# Fitting a helical minibinder to a Rubrobacteraceae RNA-binding protein

The chemical problem at this site was how to cover an exposed β-sheet on which oily and charged side chains lay side by side. The target, an RNA-binding protein from Rubrobacteraceae (or possibly one domain of it), presented methionine, valine and aromatic rings, bordered by acids and arginines. Any partner that shielded the first group from water also had to accommodate the second.

The target sequence was: MRTMPGEAMLRVGNVRDEAAMESVRDALDRLGVNYEHVRSEPDDDRFPQTAFFYVPDDSAGDVERALAGLSGEHGFDAEVL

The starting binder, 64 residues long, was: MPTPEQIEDARDLVKFYERLLAKLELFRRFPGLTTPERVRRYERLARDAGEIVIRRTERLERLA

All the structures were computer models, and each effect on binding was a prediction from scoring those models, with nothing measured. Every mutant carried replacements in the binder and was compared with the parent, meaning the best design up to that point.

## L20->P + R56->L

In the parent, L20 on the binder's first helix rested against target M9, and R56 on its second helix lay against target P42. Replacing both was predicted to weaken binding. The mutant could not be placed reliably on the target, so its contacts were unknown. Proline lacks the backbone NH that a helix needs, which made it a suspect, although either replacement could have contributed.

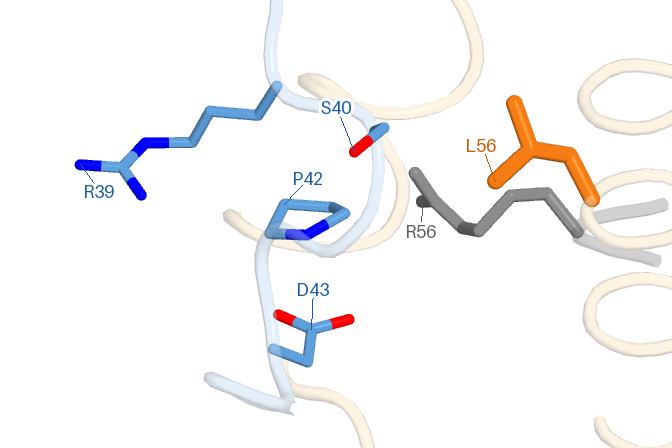
R56->L is overlaid on the parent's pose near target P42 and D43, with the old side chain gray, the new one orange and target residues blue. These views use one predicted model apiece and draw its polar contacts as dashes; the text goes by what most predictions agree on, which may be fewer bonds.

## D12->T + R19->Y

On the first helix, D12 sat near the like charge of target E36, while R19 formed a salt bridge with target E7 and touched R2, M9 and Y54. This mutant was inferior by the score, and no dependable binding geometry emerged. Any relief from removing the acid was perhaps outweighed by putting a rigid ring where a flexible side chain had been.

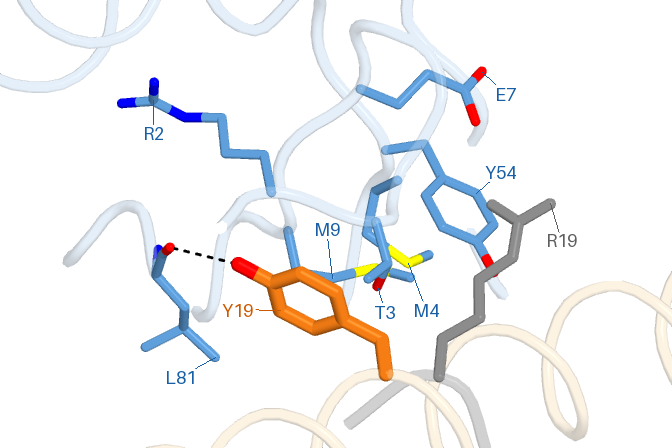
R19->Y is shown among target R2, E7, M9 and Y54.

## K15->A

K15, also on the first helix, only grazed target M1 and Y54. Alanine was predicted to be tolerated, with no real gain, so the parent stayed. The new residue still brushed target Y54, and the lysine's length and charge had apparently contributed little.

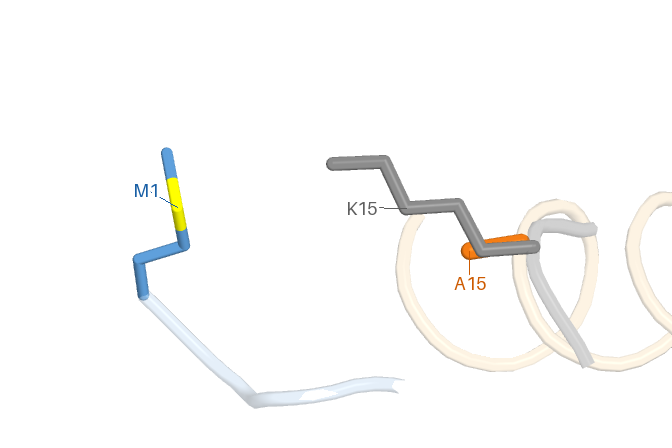
K15->A appears beside target M1.

## F16->Y + R38->M

F16 reached from the first helix into the patch formed by target M9, V38, F52 and Y54. On the second helix, R38 hydrogen-bonded to the backbone of target L81. Together, the replacements were predicted to destabilize the complex, and the modelled placement became uncertain. One plausible cost was burying a tyrosine hydroxyl in largely nonpolar surroundings.

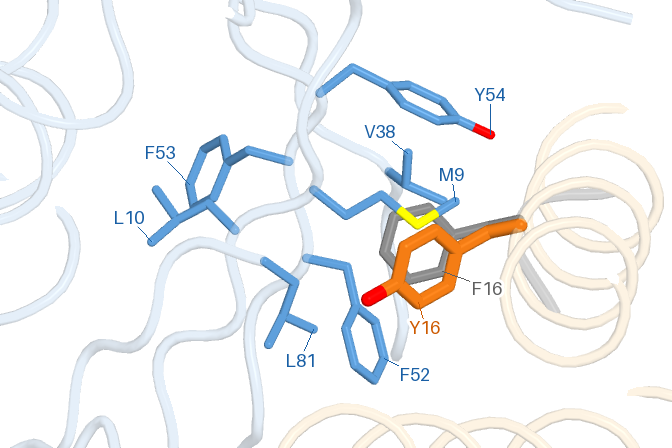
F16->Y is superimposed on the parent's pose amid target M9, V38, F52 and Y54.

## K15->R + R19->Y

This mutant altered K15, at the fringe of target M1 and Y54, along with R19, the partner of target E7. It proved inferior to the parent by the score and yielded no trustworthy contacts. Tyrosine at binder position 19 had now appeared in two unfavorable pairs, suggesting a poor fit, though it was never tested alone.

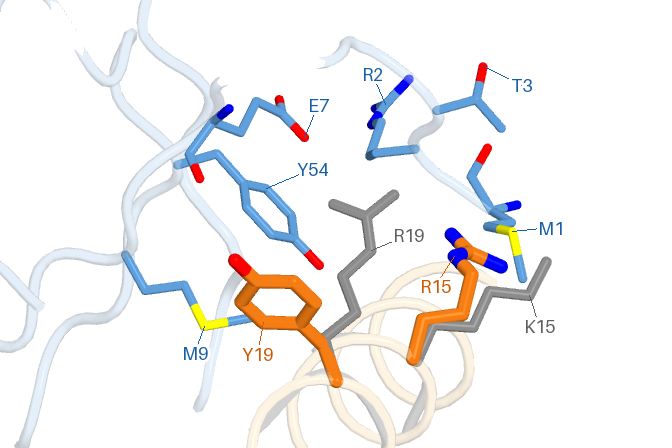
K15->R + R19->Y is drawn on the parent's pose with target M1, E7, M9 and Y54.

## L20->E + R41->H

Binder L20 covered target M9, while R41 on the second helix paired with target E64 and leaned on E79 and L81. The combination was predicted to be damaging. With no reliable structure to inspect, I could only infer a cause: glutamate brought charge to a nonpolar contact, and the shorter, mostly neutral histidine was unlikely to preserve the salt bridge.

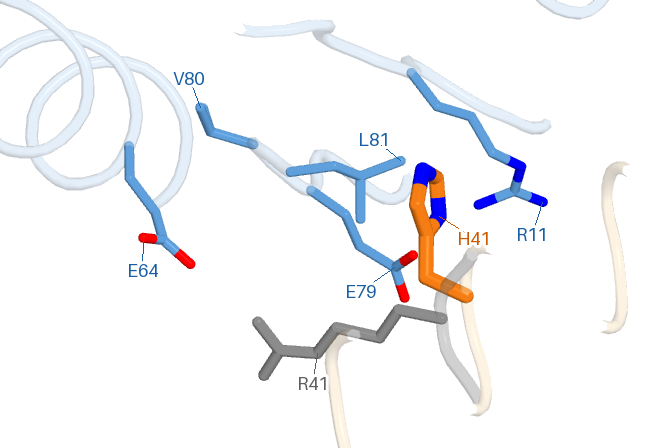
R41->H is overlaid on the parent's pose near target E64, E79 and L81.

## R38->A + R59->M

Both arginines belonged to the second helix. R38 bonded to the backbone of target L81, and R59 formed salt bridges with target D43 and D44, close to the positive R46. Predicted binding was essentially unchanged, and the parent was kept. A38 made no lasting contact, M59 settled against target P42, and binder Q6 stopped packing against target D43. Neither arginine seemed essential, perhaps because exposed polar contacts compete with water.

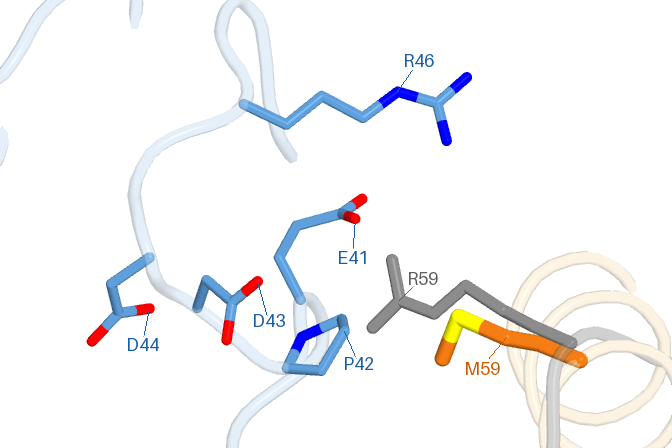
R59->M is shown with target P42, D43, D44 and R46.

## F16->I

Here F16 was replaced alone, at its seat among target M9, V38, F52 and Y54. Isoleucine was predicted to weaken binding, and the binder's position was left unresolved. Hydrophobicity alone therefore seemed insufficient. A smaller, branched side chain probably could not span the patch as the flat ring had.

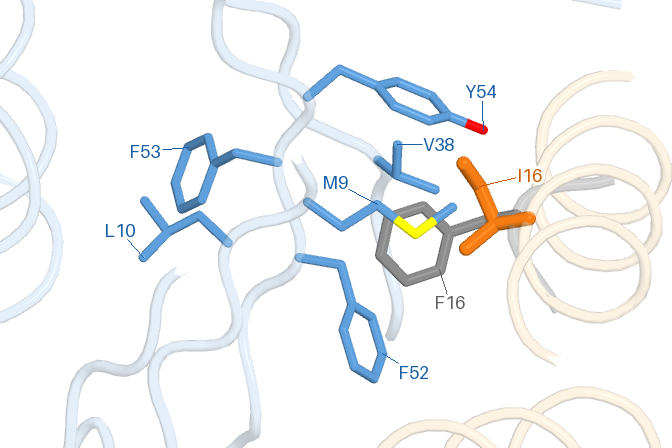
F16->I is set on the parent's pose among target M9, V38, F52 and Y54.

## L20->Y + I52->T

Binder L20 touched target M9, and I52 on the second helix lay across target S40 and F52. By the score, the double mutant was inferior. It had no well-defined docking arrangement. Tyrosine may have been too bulky, or threonine's hydroxyl poorly suited to its neighbors, and the pair could not distinguish these possibilities.

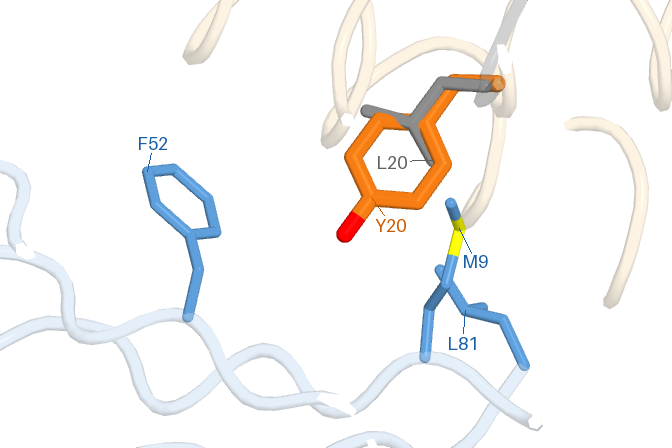
L20->Y is superimposed on the parent's pose beside target M9, F52 and L81.

## F27->M

F27, late in the first helix, had no persistent contact with the target. Its replacement was neutral by the score and was not carried forward. Methionine also stayed clear of the target, which probably explained the indifference. Elsewhere, binder I52 picked up target T50, while binder Q6 let go of target D43.

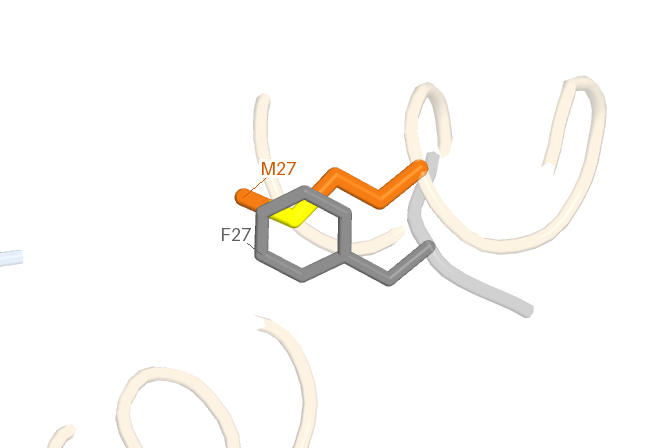
F27->M is shown with no target residue near enough to draw.

## D48->I + R59->F

On the second helix, D48 formed a salt bridge with target R11, and R59 faced the target loop bearing D43, D44 and R46. These replacements were predicted to strengthen binding, and the mutant became the parent.

I48 now lay against target R11 and F59 against P42. Binder I52 gained target T50, while binder Q6 lost its contacts with target D43. Nonpolar packing had taken the place of salt bridges, and a ring against proline, without repulsion from target R46, may have helped. Neither replacement could be credited separately.

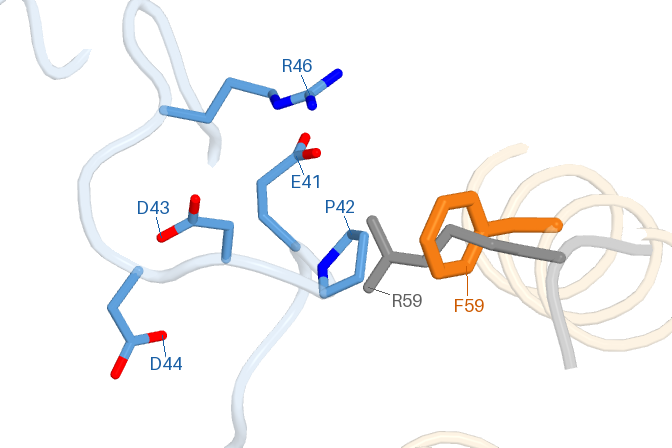
R59->F appears alongside target P42, D43, D44 and R46.

## L20->I + R56->K

In the new parent, L20 still met target M9. Binder R56 hydrogen-bonded to the backbone of target R39 and E41 and lay along E41 and P42. The pair was predicted to destabilize the complex severely, and no credible placement was found. Conservative replacements still change geometry: isoleucine branches nearer the backbone than leucine, and lysine lacks arginine's broad array of hydrogen-bond donors. Either difference might have mattered.

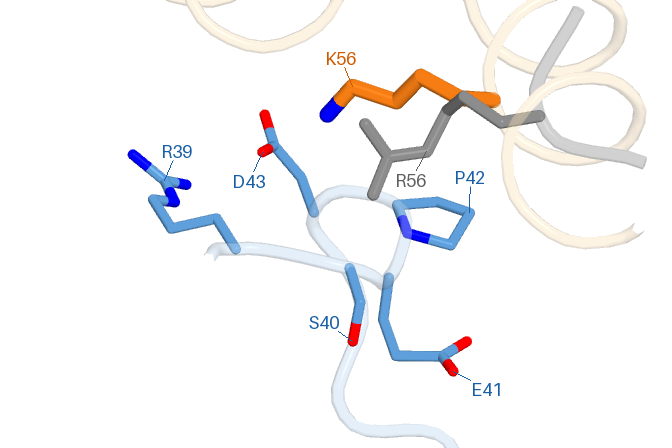
R56->K is shown beside target R39, E41 and P42.

## L20->I + R38->Q

The same replacement of L20, over target M9, was next combined with one at R38, which now only skimmed target L81. This mutant was far inferior by the score, and its contacts could not be assigned. Since the earlier parent had tolerated losing R38, suspicion fell on isoleucine, whose shape may have fitted poorly against the methionine.

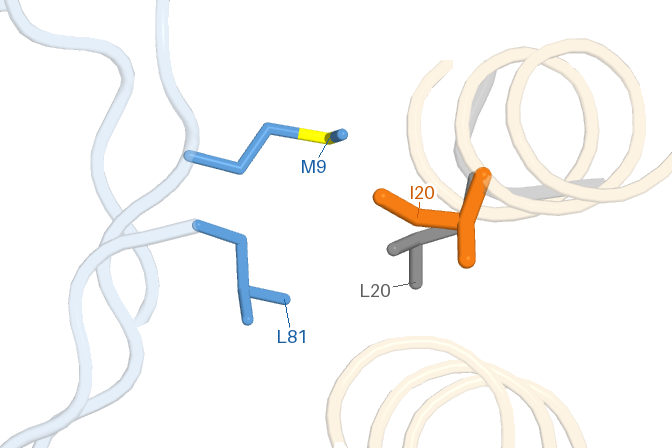
L20->I is drawn on the parent's pose next to target M9 and L81.

## L45->A

L45 projected from the middle of the second helix onto target R11, F52 and L81. Alanine was predicted to strengthen binding greatly, and it joined I48 and F59 in the parent.

A45 kept only the contact with target L81. Nearby, binder R44 gained packing against target R11 and E79, and binder I48 reached target T50. Binder R41 and I52 lost their contacts with target L81 and T50, respectively. The gain belonged to this single replacement. My inference was that leucine had crowded the interface, and that a methyl group let the helix settle more comfortably on the sheet.

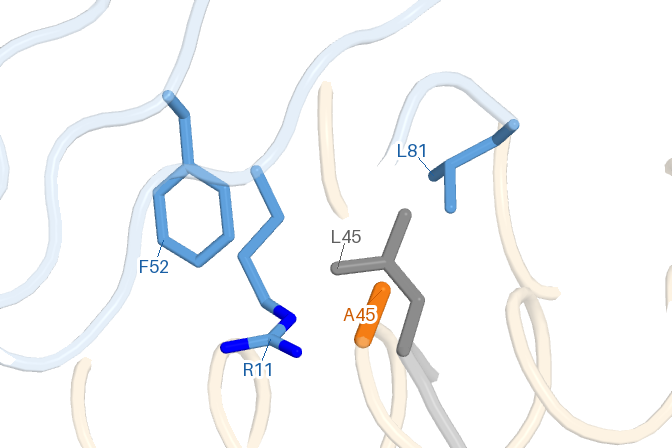
L45->A is shown facing target R11, F52 and L81.

## F59->Y

In this parent, F59 held no consistent contact with the target. Adding a hydroxyl left predicted binding about the same, so phenylalanine was retained. Y59 rested on target P42, while the salt bridge between binder R55 and target E41 disappeared. This end of the helix seemed able to accommodate either ring.

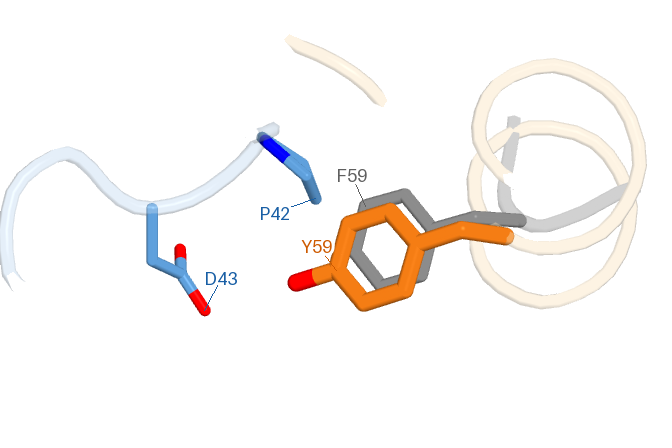
F59->Y appears near target P42 and D43.

## R19->E + L20->S

Binder R19 paired with target E7, lay against M9 and Y54, and hydrogen-bonded to that tyrosine. Its neighbor L20 shared the contact with target M9. Replacing both was predicted to be highly damaging, and the models gave no convincing complex. Glutamate probably faced repulsion from target E7, while serine offered little to cover the methionine.

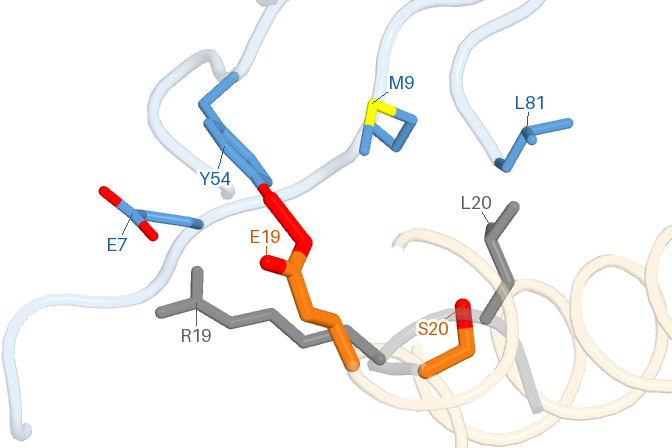
R19->E + L20->S is shown with target E7, M9, Y54 and L81.

## R19->M + I48->D

Here R19, beside target E7, M9 and Y54, was replaced together with I48, which touched target R11 and T50. The mutant was level with the parent by the score and was not adopted.

M19 nestled against target T3, M9 and Y54. D48 recovered its salt bridge with target R11 and both touched and hydrogen-bonded to T50. Binder A45 gained target R11, but binder R44 lost packing against target R11 and E79, as did binder I52 against target F52. A flexible nonpolar chain may have sufficed at position 19, although opposing effects of the two replacements could also have cancelled.

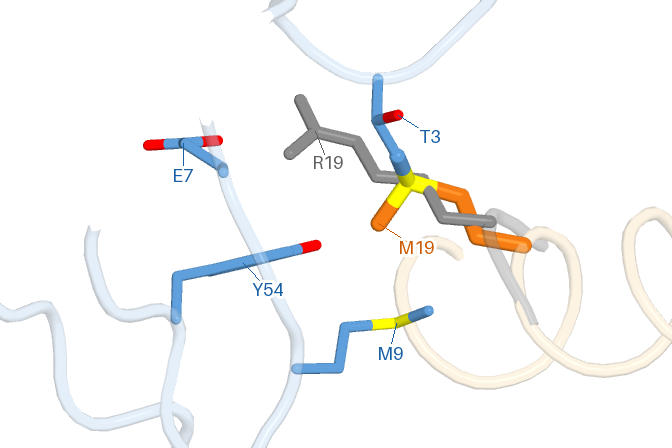
R19->M appears among target T3, E7, M9 and Y54.

## I48->D + I52->A

These isoleucines lay a turn apart on the second helix, I48 against target R11 and T50, and I52 against target S40 and F52. The pair of replacements was predicted to be advantageous, and both were kept.

D48 again formed a salt bridge with target R11 and a hydrogen bond with T50, while A52 touched only target S40. Binder L13 gained target S40, and binder A45 gained target R11. Against this, binder D9 and R44 lost packing with target R39 and E79, respectively, and binder R55 approached the like charge of target R46. A smaller residue at 52 may have eased the fit around the aspartate, but alanine was never tested alone.

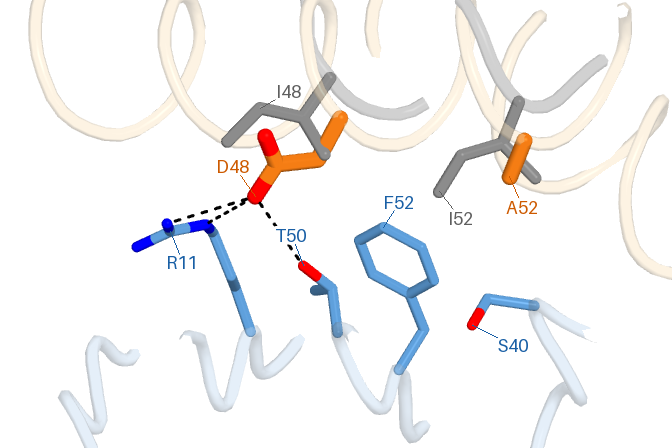
I48->D + I52->A is shown with target R11, S40, T50 and F52.

## L45->A + I52->A + R59->F

That last mutant was the best design overall, and far superior to the start by the score. Position 48 had returned to aspartate, leaving three net replacements, all on the second helix. Its interface was modelled with confidence.

The final sequence was: MPTPEQIEDARDLVKFYERLLAKLELFRRFPGLTTPERVRRYERAARDAGEAVIRRTEFLERLA

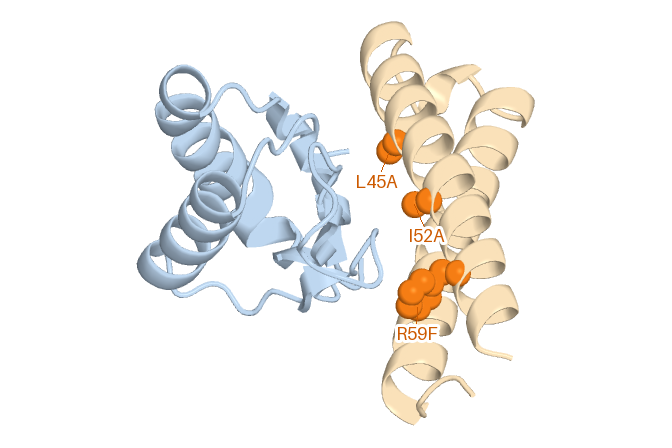
The whole final complex is shown with the target pale blue, the binder pale orange and the side chains that differ from the start as orange spheres.

On the binder's first helix, the predictions favored a closely matched nonpolar surface. Phenylalanine at 16 spanned target M9, V38, F52 and Y54, flanked by L13 and L20. Every mutant that replaced L20 was inferior by the score, though each carried a second change. Position 19 appeared to suit a long, flexible side chain such as arginine or methionine.

On the second helix, they favored small residues facing the sheet: alanine at 45 most clearly, and alanine at 52 in company with an aspartate at 48 that engaged target R11 and T50. Around these, binder R41, R44 and R55 paired with target E64, E79 and E41, respectively, and binder R56 bonded to the target's loop backbone, although their individual contributions were not isolated. An aromatic ring at 59 was accommodated beside target P42, and binder positions 15, 27 and 38 showed some latitude.

The predictions argued most directly against isoleucine at binder position 16 and leucine's bulk at 45. On the evidence of paired replacements, they also discouraged tyrosine at 16, a ring or an acid at 19, and even a change as modest as isoleucine at 20.